# Side-chain edits in a nanobody modelled against an Arabidopsis Gnk2-homologous domain

The starting design is a nanobody that sits across two helical stretches and a nearby loop in a Gnk2-homologous domain of cysteine-rich receptor-like protein kinase 8 from Arabidopsis thaliana. All structures and outcomes here come from computation rather than experiment.

Target sequence: FYLNHDCPNRTTYSSNSTYSTNLKTLLSSFASRNASYSTGFQNIRAGQTPDRVTGLFLCRGDLSPEVCSNCVAFSVNESLTRCPNQREAVFYYEECILRYSHKNF

Starting nanobody: QVQLQESGGGLVQPGGSLRLSCAASGTDPFKDLAGWYRQAPGKERELVASISSDGRKFYAESVEGRFTISRDNVKNTLYLQMNSLKPEDTAMYYCRDFFSDSWGQGTQVTVSS

Predicted starting complex, target first:
């Protein structure tokens, strides 16, 4: 269940850039793999400097892997329409958080 | 570039069924996330269902148990089987290819007695 989002810095990227490709690759991996839904946390990177993207999802600790994966997939699917062309954003759902940035974290 | 075209919408009575199709052309359509969205008049566009590259399916709570997303990788076609339709399902339905950020023009679904 969507609550809010924040695209704090207005640092942007071009739609056909290497950063865009790295971001989409990172985000889709959160929806298409059985990475860390059972633990409810994953922090990964895609690409190389200066086009590296760091991304994270975190699910509430009392959730099943199925509920976690659904929340993460929804946040991924809606992320780029809620924050178009922003290098960094955070998305808050009742069940999970999705975050990405060009900065390491 | 990916081009997407929806079809299969129409007028149906409550409790009826429709099957939407999204034909894709271009470079590697649907290689990653693909999905169906809908937009009712005066509302924001919302995700209805998505399917990942490894075949995992995700549904909005409002349609779970009634709608089924599927994909034919040979025909490059995305499907949405809609059963037990309700008036609140009335909307323009769009398909999307996540990686290319491509959208179709939409197909109208109207559920009315």
């Amino acid at each position: 269940f969507y609550l809010n989002h924040d695209c704090p810095n207005r640092t942007t990227y071009s739609s056909n850039s290497t950063y865009s490709t790295n971001l989409k690759t990172l985000l889709s991996s959160f929806a298409s793999r059985n990475a860390s839904y059972s633990t409810g946390f994953q922090n990964i990177r895609a690409g190389q400097t200066p086009d590296r993207v760091t991304g994270l999802f975190l699910c509430r600790g009392d959730l099943s892997p199925e509920v976690c994966s659904n929340c993460v997939a929804f946040s991924v699917n809606e992320s780029l329409t809620r924050c178009p062309n922003q290098r960094e954003a955070v998305f808050y759902y009742e069940e999970c958080i999705l975050r990405y940035s060009h900065k390491n974290f | 570039q990916v081009q997407l075209q929806e079809s299969g919408g129409g007028l149906v009575q409550p409790g009826g069924s429709l099957r939407l199709s999204c034909a894709a052309s271009g470079t590697d359509p649907f290689k990653d996330l693909a999905g169906w969205y809908r937009q009712a008049p005066g509302k924001e566009r919302e995700l209805v269902a998505s399917i990942s590259s490894d075949g995992r399916k995700f549904y909005a709570e409002s349609v779970e148990g009634r709608f089924t997303i599927s994909r034919d990788n040979v025909k490059n076609t995305l499907y949405l089987q809609m059963n037990s339709l309700k008036p609140e399902d009335t909307a323009m339905y769009y398909c999307r290819d996540f990686f290319s950020d491509s959208w179709g023009q939409g197909t109208q679904v109207t559920v009315s007695s």

Numbering is sequential along each chain, without an antibody scheme, and residues belong to the binder unless assigned to the target. In CDR3, Phe98 lies against target Lys24, Leu27, Val76 and Leu80, with Phe99 also meeting that lysine. CDR1 touches target Ser28 and Ala31. In CDR2, Asp54 and Arg56 reach the target loop, while Phe58 covers target Ser69, Asn70 and Ala73. Framework Tyr37, CDR2 Ser50 and CDR3 Arg96 all hydrogen-bond to target Asn77. The best design at each stage, called the working design, is the basis for the next edit.

## 1. Positions 52 and 54

Given p.Ser52Trp/p.Asp54Gln in CDR2, the variant is expected to fall far short of the starting design in binding the target. Ser52 originally grazes target Ala31, and Asp54 rests on target Ser32. The variant has no reliable pose. Tryptophan may crowd the site, but the two edits cannot be separated.

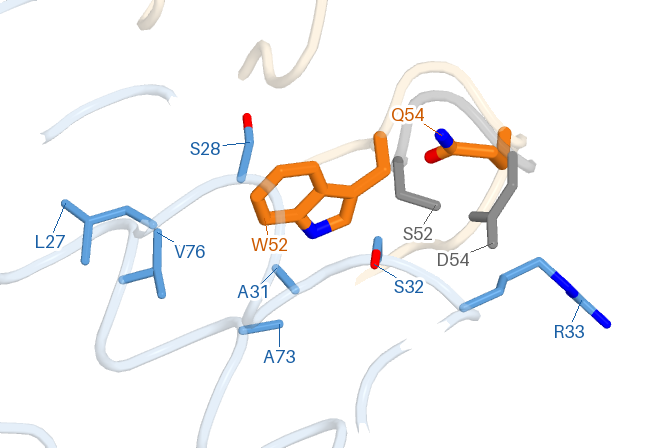
Edits p.Ser52Trp/p.Asp54Gln near target Ala31, Ser32 and Arg33, with old side chains gray, new ones orange and target residues blue. The close-ups each come from a single predicted structure, whose polar contacts are dashed; a bond that most other predictions lack is treated as absent in the text.

## 2. Position 96

The CDR3 edit p.Arg96Tyr likely makes the nanobody a looser binder than the working design. Arginine hydrogen-bonds to the backbone of target Asn77, whereas tyrosine finds no lasting contact, perhaps because its rigid ring cannot follow the same path. A new bond from Asp32 to target Ser28 does not compensate.

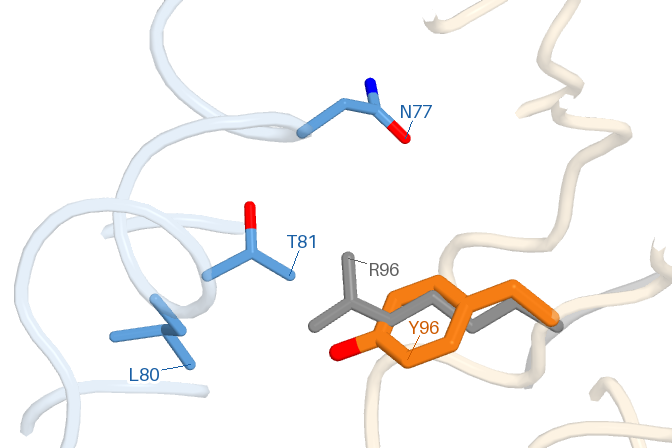
Edit p.Arg96Tyr beside target Asn77, Leu80 and Thr81.

## 3. Position 99

If CDR3 undergoes p.Phe99Trp, the complex is predicted to form more readily. Tryptophan keeps phenylalanine's packing and backbone hydrogen bond with target Lys24 and extends onto target Thr21 and Thr25. The larger ring plausibly covers more of the helix, and Asp32 also gains a hydrogen bond to target Ser28. This becomes the working design.

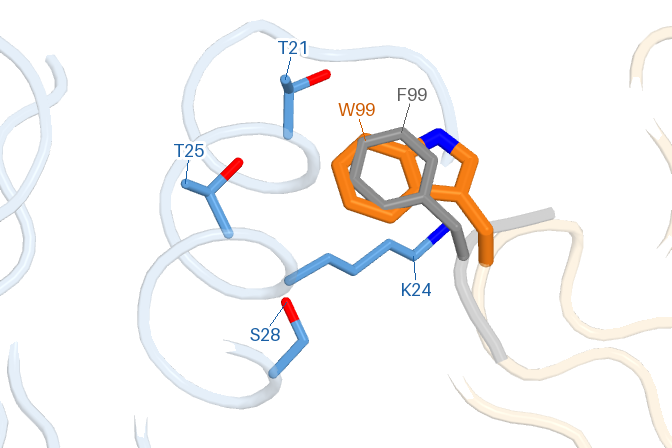
Edit p.Phe99Trp with target Thr21, Lys24, Thr25 and Ser28.

## 4. Positions 32 and 96

Given p.Asp32Tyr/p.Arg96Asn, predicted binding falls far below that of the working design. In CDR1, Tyr32 merely leans on target Ser28 where aspartate made a hydrogen bond. The short Asn96 loses arginine's bond to target Asn77, and Trp103 leaves target Thr81. Either edit could be responsible.

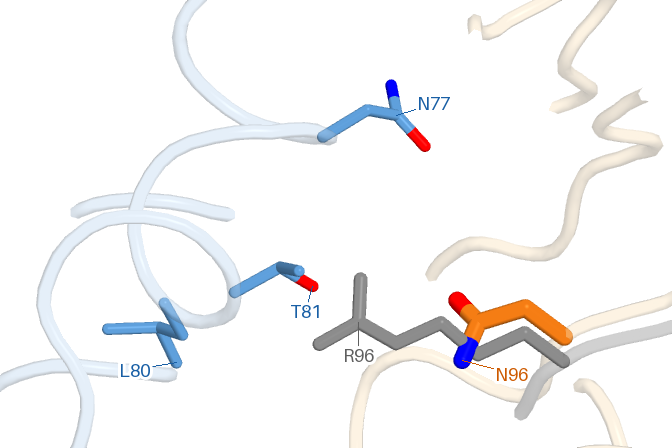
Edit p.Arg96Asn beside target Asn77, Leu80 and Thr81.

## 5. Position 54

The edit p.Asp54His likely makes a much looser binder. In the working design, Asp54 forms a salt bridge with target Arg33 and hydrogen-bonds to its backbone. Histidine still packs there and bonds through its own backbone, but lacks the negative charge that probably suits this loop. Arg56 also slips off target Arg33, and Trp103 off target Thr81.

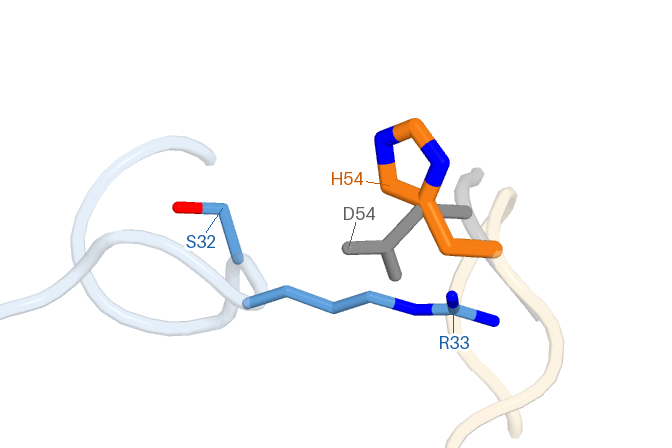
Edit p.Asp54His with target Ser32 and Arg33.

## 6. Position 52

With p.Ser52Met, the complex is predicted to form far less readily. Methionine packs against target Ala31, which serine only brushes, and Arg56 gains a bond to that residue's backbone, but framework Ala60 loses target Phe74. The contacts hardly explain so large a penalty, although bulk here may displace the binder.

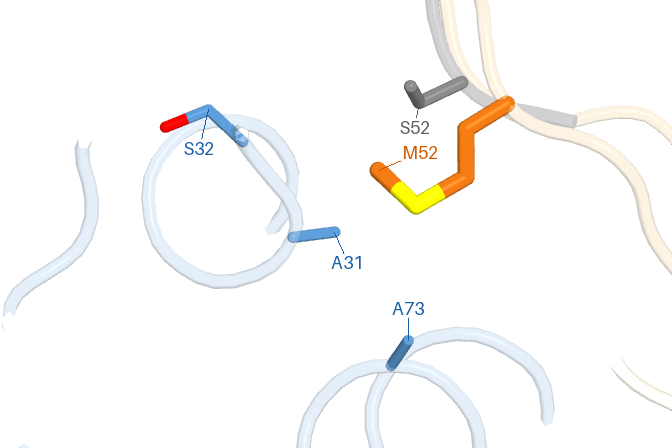
Edit p.Ser52Met near target Ala31, Ser32 and Ala73.

## 7. Positions 96 and 98

Given p.Arg96Lys/p.Phe98Ile, the variant is expected to fall short of the working design. Lys96 trades the bond to target Asn77 for packing on target Leu80. Ile98 keeps target Leu27 and Leu80 and adds Ser28, but loses target Lys24 and Val76, suggesting that it fills the hydrophobic patch less well. Leu33 and binder Tyr37 gain packing, while Asp54 and Arg56 release target Arg33.

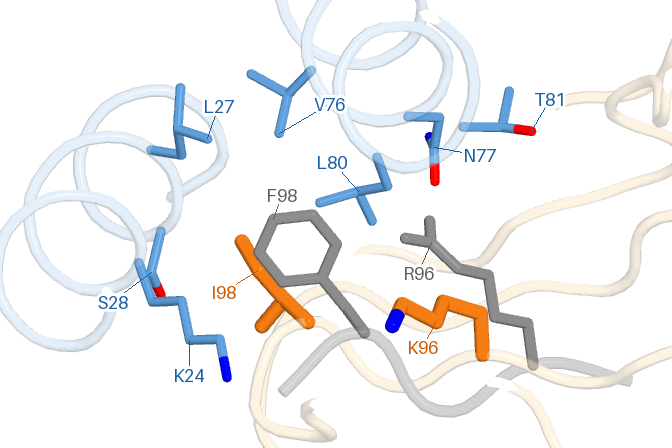
Edits p.Arg96Lys/p.Phe98Ile among target Lys24, Leu27, Val76, Asn77 and Leu80.

## 8. Positions 98 and 101

The CDR3 pair p.Phe98Asp/p.Asp101Gln likely loosens binding greatly, and no dependable pose emerges. Asp101 has no stable contact to lose, whereas Phe98 covers target Leu27, Val76 and Leu80. Placing a carboxylate on that nonpolar surface is the more plausible cause, though it is not tested alone.

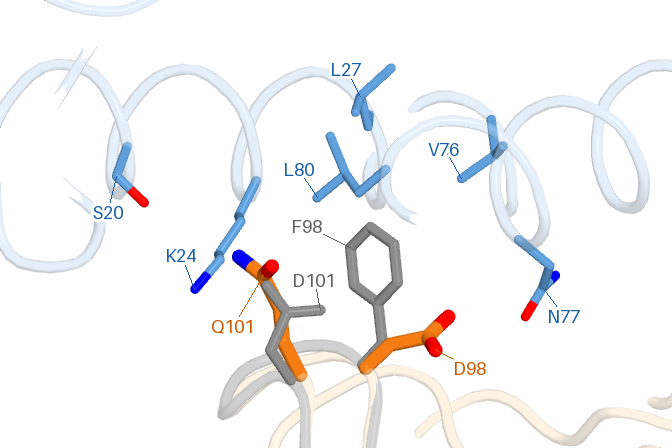
Edits p.Phe98Asp/p.Asp101Gln laid onto the earlier pose, near target Lys24, Leu27, Val76 and Leu80.

## 9. Position 56

If CDR2 undergoes p.Arg56Asp, the complex is predicted to form far less readily. Arginine lies along target Arg33 and hydrogen-bonds to target Ser69. The aspartate variant cannot be placed with confidence, perhaps because a short, oppositely charged side chain cannot span those residues.

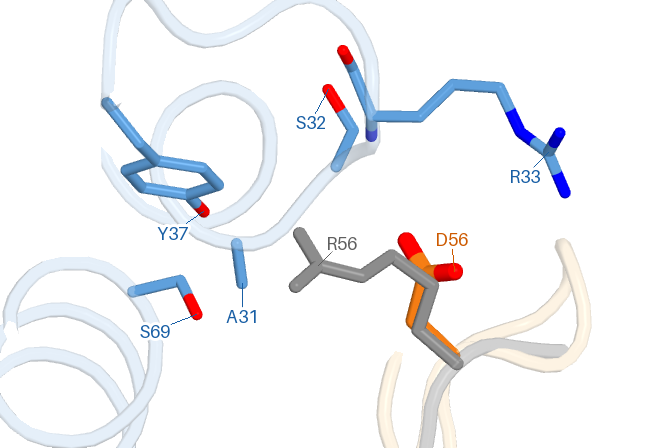
Edit p.Arg56Asp laid onto the earlier pose, near target Arg33, Tyr37 and Ser69.

## 10. Position 32

Given p.Asp32Gly, the variant is expected to bind far more weakly than the working design. The hydrogen bond to target Ser28 disappears, and glycine may also make CDR1 more flexible. Asp54 and Arg56 gain packing on the target loop, but Phe58 loses target Phe74 and Trp103 loses target Thr81.

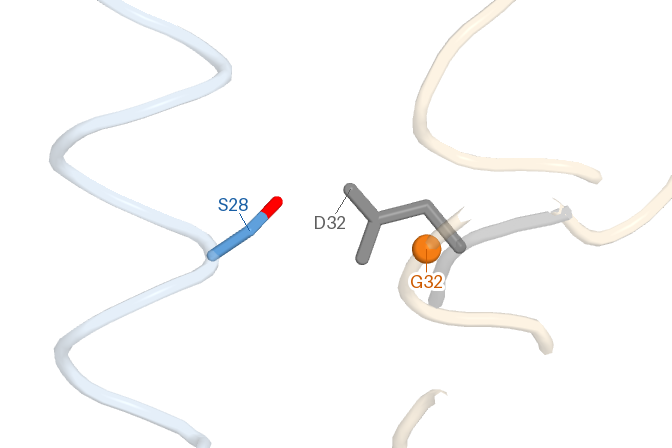
Edit p.Asp32Gly opposite target Ser28.

## 11. Position 96

The edit p.Arg96Pro likely makes a far looser binder. Arginine's bond to target Asn77 gives way to a model with no trustworthy pose. Proline lacks a hydrogen-bond donor and restricts the backbone, so it may distort the base of CDR3.

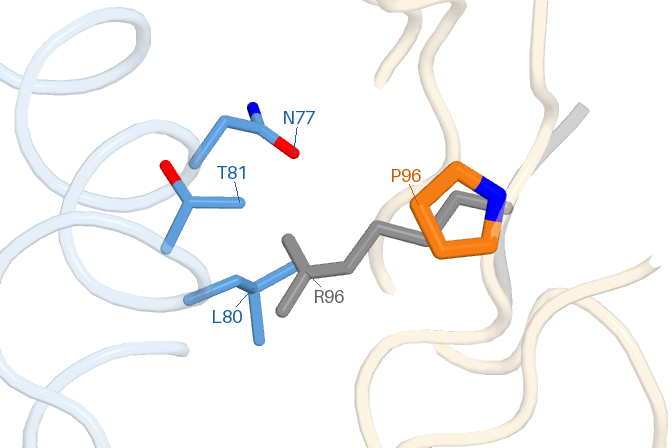
Edit p.Arg96Pro near target Asn77, Leu80 and Thr81.

## 12. Positions 58 and 100

With p.Phe58Lys/p.Ser100Thr, the complex is predicted to form much less readily, and its arrangement is uncertain. Phe58 rests on target Ser69, Ala73 and Phe74, while Ser100 in CDR3 has no persistent contact. A charge on this largely nonpolar patch is the likelier, though unproven, cause.

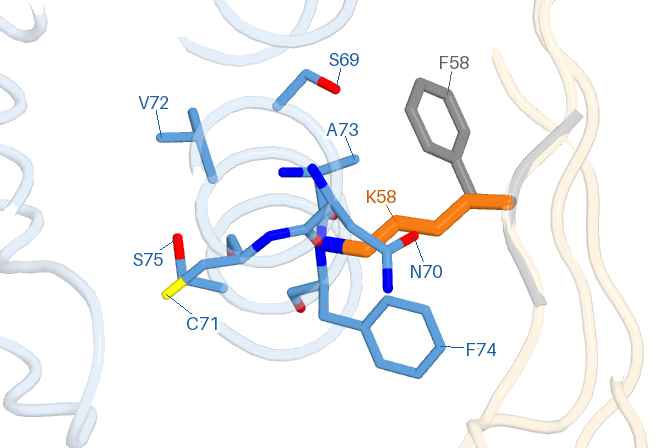
Edit p.Phe58Lys laid onto the earlier pose, near target Ser69, Ala73 and Phe74.

## 13. Positions 58 and 101

Given p.Phe58Ile/p.Asp101Glu, the variant is expected to surpass the working design. Ile58 gives up target Ser69 but keeps hydrophobic contact with target Ala73 and Phe74. Glu101, one methylene longer than aspartate, reaches target Lys24 in a salt bridge. Arg56 gains bonds to target Tyr37 and the backbone of target Ser69, while Arg96 loses its bond to target Asn77. Neither edit can take sole credit, and both are carried forward.

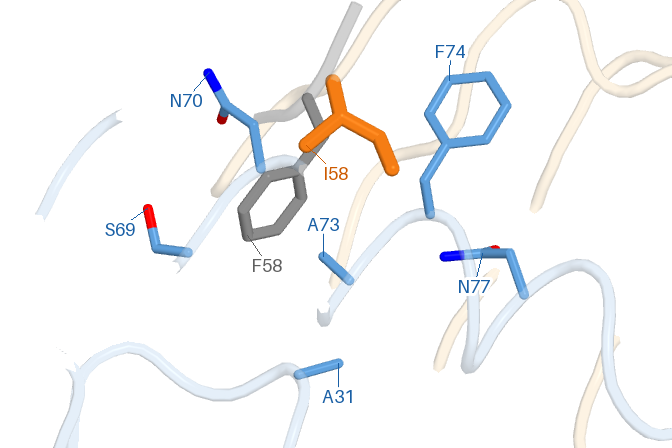
Edit p.Phe58Ile with target Ser69, Ala73 and Phe74.

## 14. Positions 32 and 101

The pair p.Asp32Gly/p.Glu101Asp likely makes the binder much looser. Gly32 loses the bond to target Ser28, and Asp101 appears too short to bridge to target Lys24. Leu47, Arg56 and Arg96 also shed contacts. Because the glycine edit is already costly alone, the share due to position 101 is unclear.

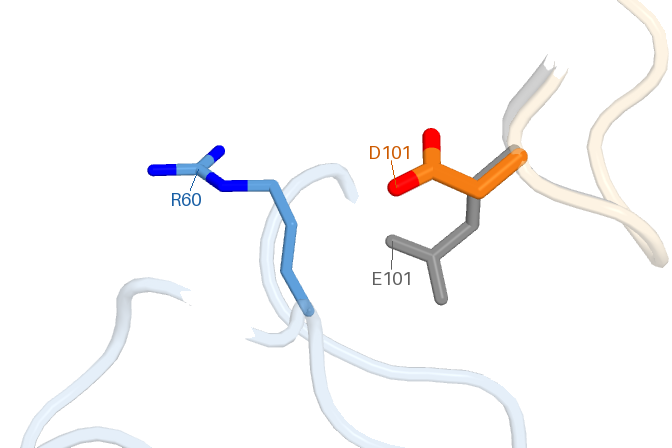
Edit p.Glu101Asp, with the old binder laid onto the new pose and target Arg60 drawn.

## 15. Positions 54 and 101

If the binder undergoes p.Asp54Arg/p.Glu101Asp, its complex is predicted to form far less readily. The pose changes: Arg54 meets target Asp6 and Pro8 in place of target Arg33, and the salt bridge from position 101 to target Lys24 is gone. Repulsion between the two arginines may contribute to the shift.

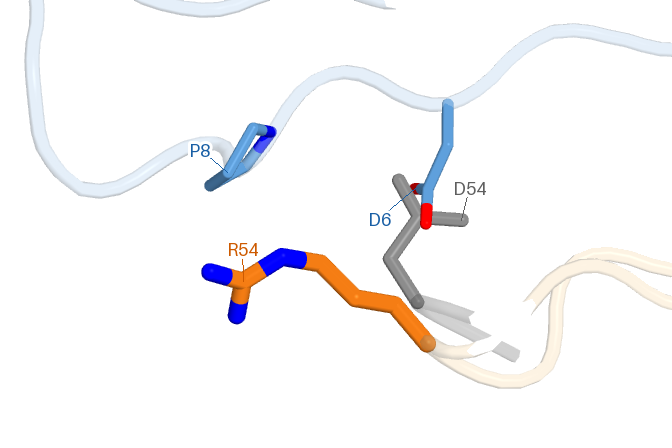
Edit p.Asp54Arg near target Asp6 and Pro8, with the old binder laid onto the new pose.

## 16. Positions 32 and 55

Given p.Asp32Ser/p.Gly55Tyr, the variant is expected to bind more tightly than the working design. Binder Ser32 preserves the hydrogen bond to target Ser28, suggesting that charge is unnecessary there. In CDR2, Tyr55 bonds through its backbone to target Arg33, which glycine only skims. Asp54 adds packing on target Ser32, and Glu101 on target Leu80. The edits are kept together, with their separate contributions unresolved.

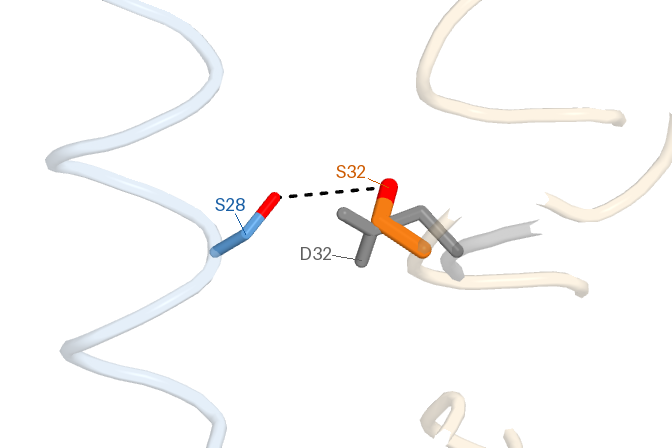
Edit p.Asp32Ser opposite target Ser28.

## 17. Positions 55 and 58

The pair p.Tyr55Gly/p.Ile58Lys likely makes a far looser binder, with no credible pose. It replaces residues that engage target Arg33, Ala73 and Phe74. Earlier designs dock with Gly55, whereas both Lys58 variants lose their pose, which points toward the lysine.

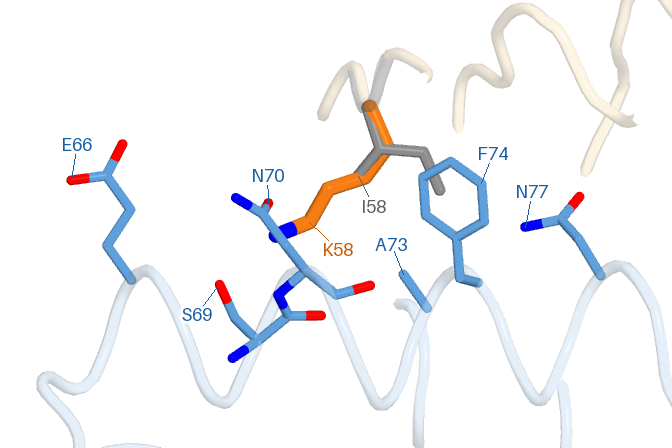
Edit p.Ile58Lys laid onto the earlier pose, near target Asn70, Ala73 and Phe74.

## The resulting interface

The best design overall is design 16, carrying p.Asp32Ser/p.Gly55Tyr/p.Phe58Ile/p.Phe99Trp/p.Asp101Glu. It has a confidently modelled interface and is predicted to bind far better than the starting nanobody.

Final sequence: QVQLQESGGGLVQPGGSLRLSCAASGTDPFKSLAGWYRQAPGKERELVASISSDYRKIYAESVEGRFTISRDNVKNTLYLQMNSLKPEDTAMYYCRDFWSESWGQGTQVTVSS

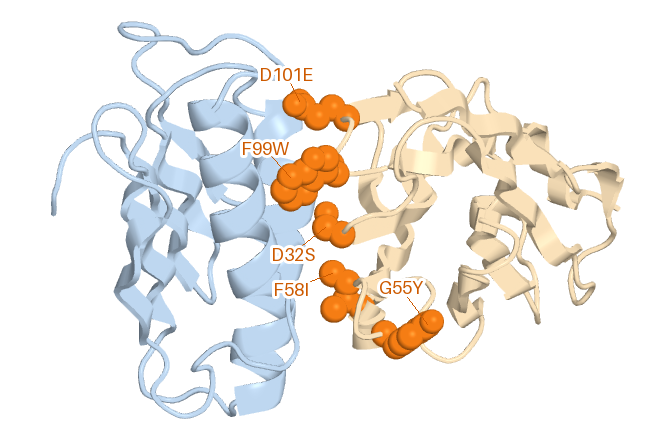
The final complex, with the target pale blue, the binder pale orange and side chains that differ from the start as orange spheres.

The predictions favor aromatic coverage from CDR3: phenylalanine at 98 on target Leu27, Val76 and Leu80, and tryptophan at 99 over target Thr21, Lys24 and Thr25. They also favor a hydrophobic residue at 58 against target Ala73 and Phe74. Around these sit a small hydrogen-bonding residue at 32 for target Ser28, aspartate at 54 for target Arg33, and arginine at 56 reaching target Tyr37 and Ser69. Tyr55 and Glu101, the latter paired with target Lys24, are supported only in combination with other edits. Binder Tyr37 and Ser50 bond to target Asn77 in both the starting and final designs but are never varied.

The predictions disfavor bulk at 52, glycine at 32, histidine or arginine at 54, aspartate at 56 and charge at 58 or 98. They also favor leaving Arg96 in place: every design that replaces it fares worse, although its lack of a steady contact in the final complex leaves the reason open.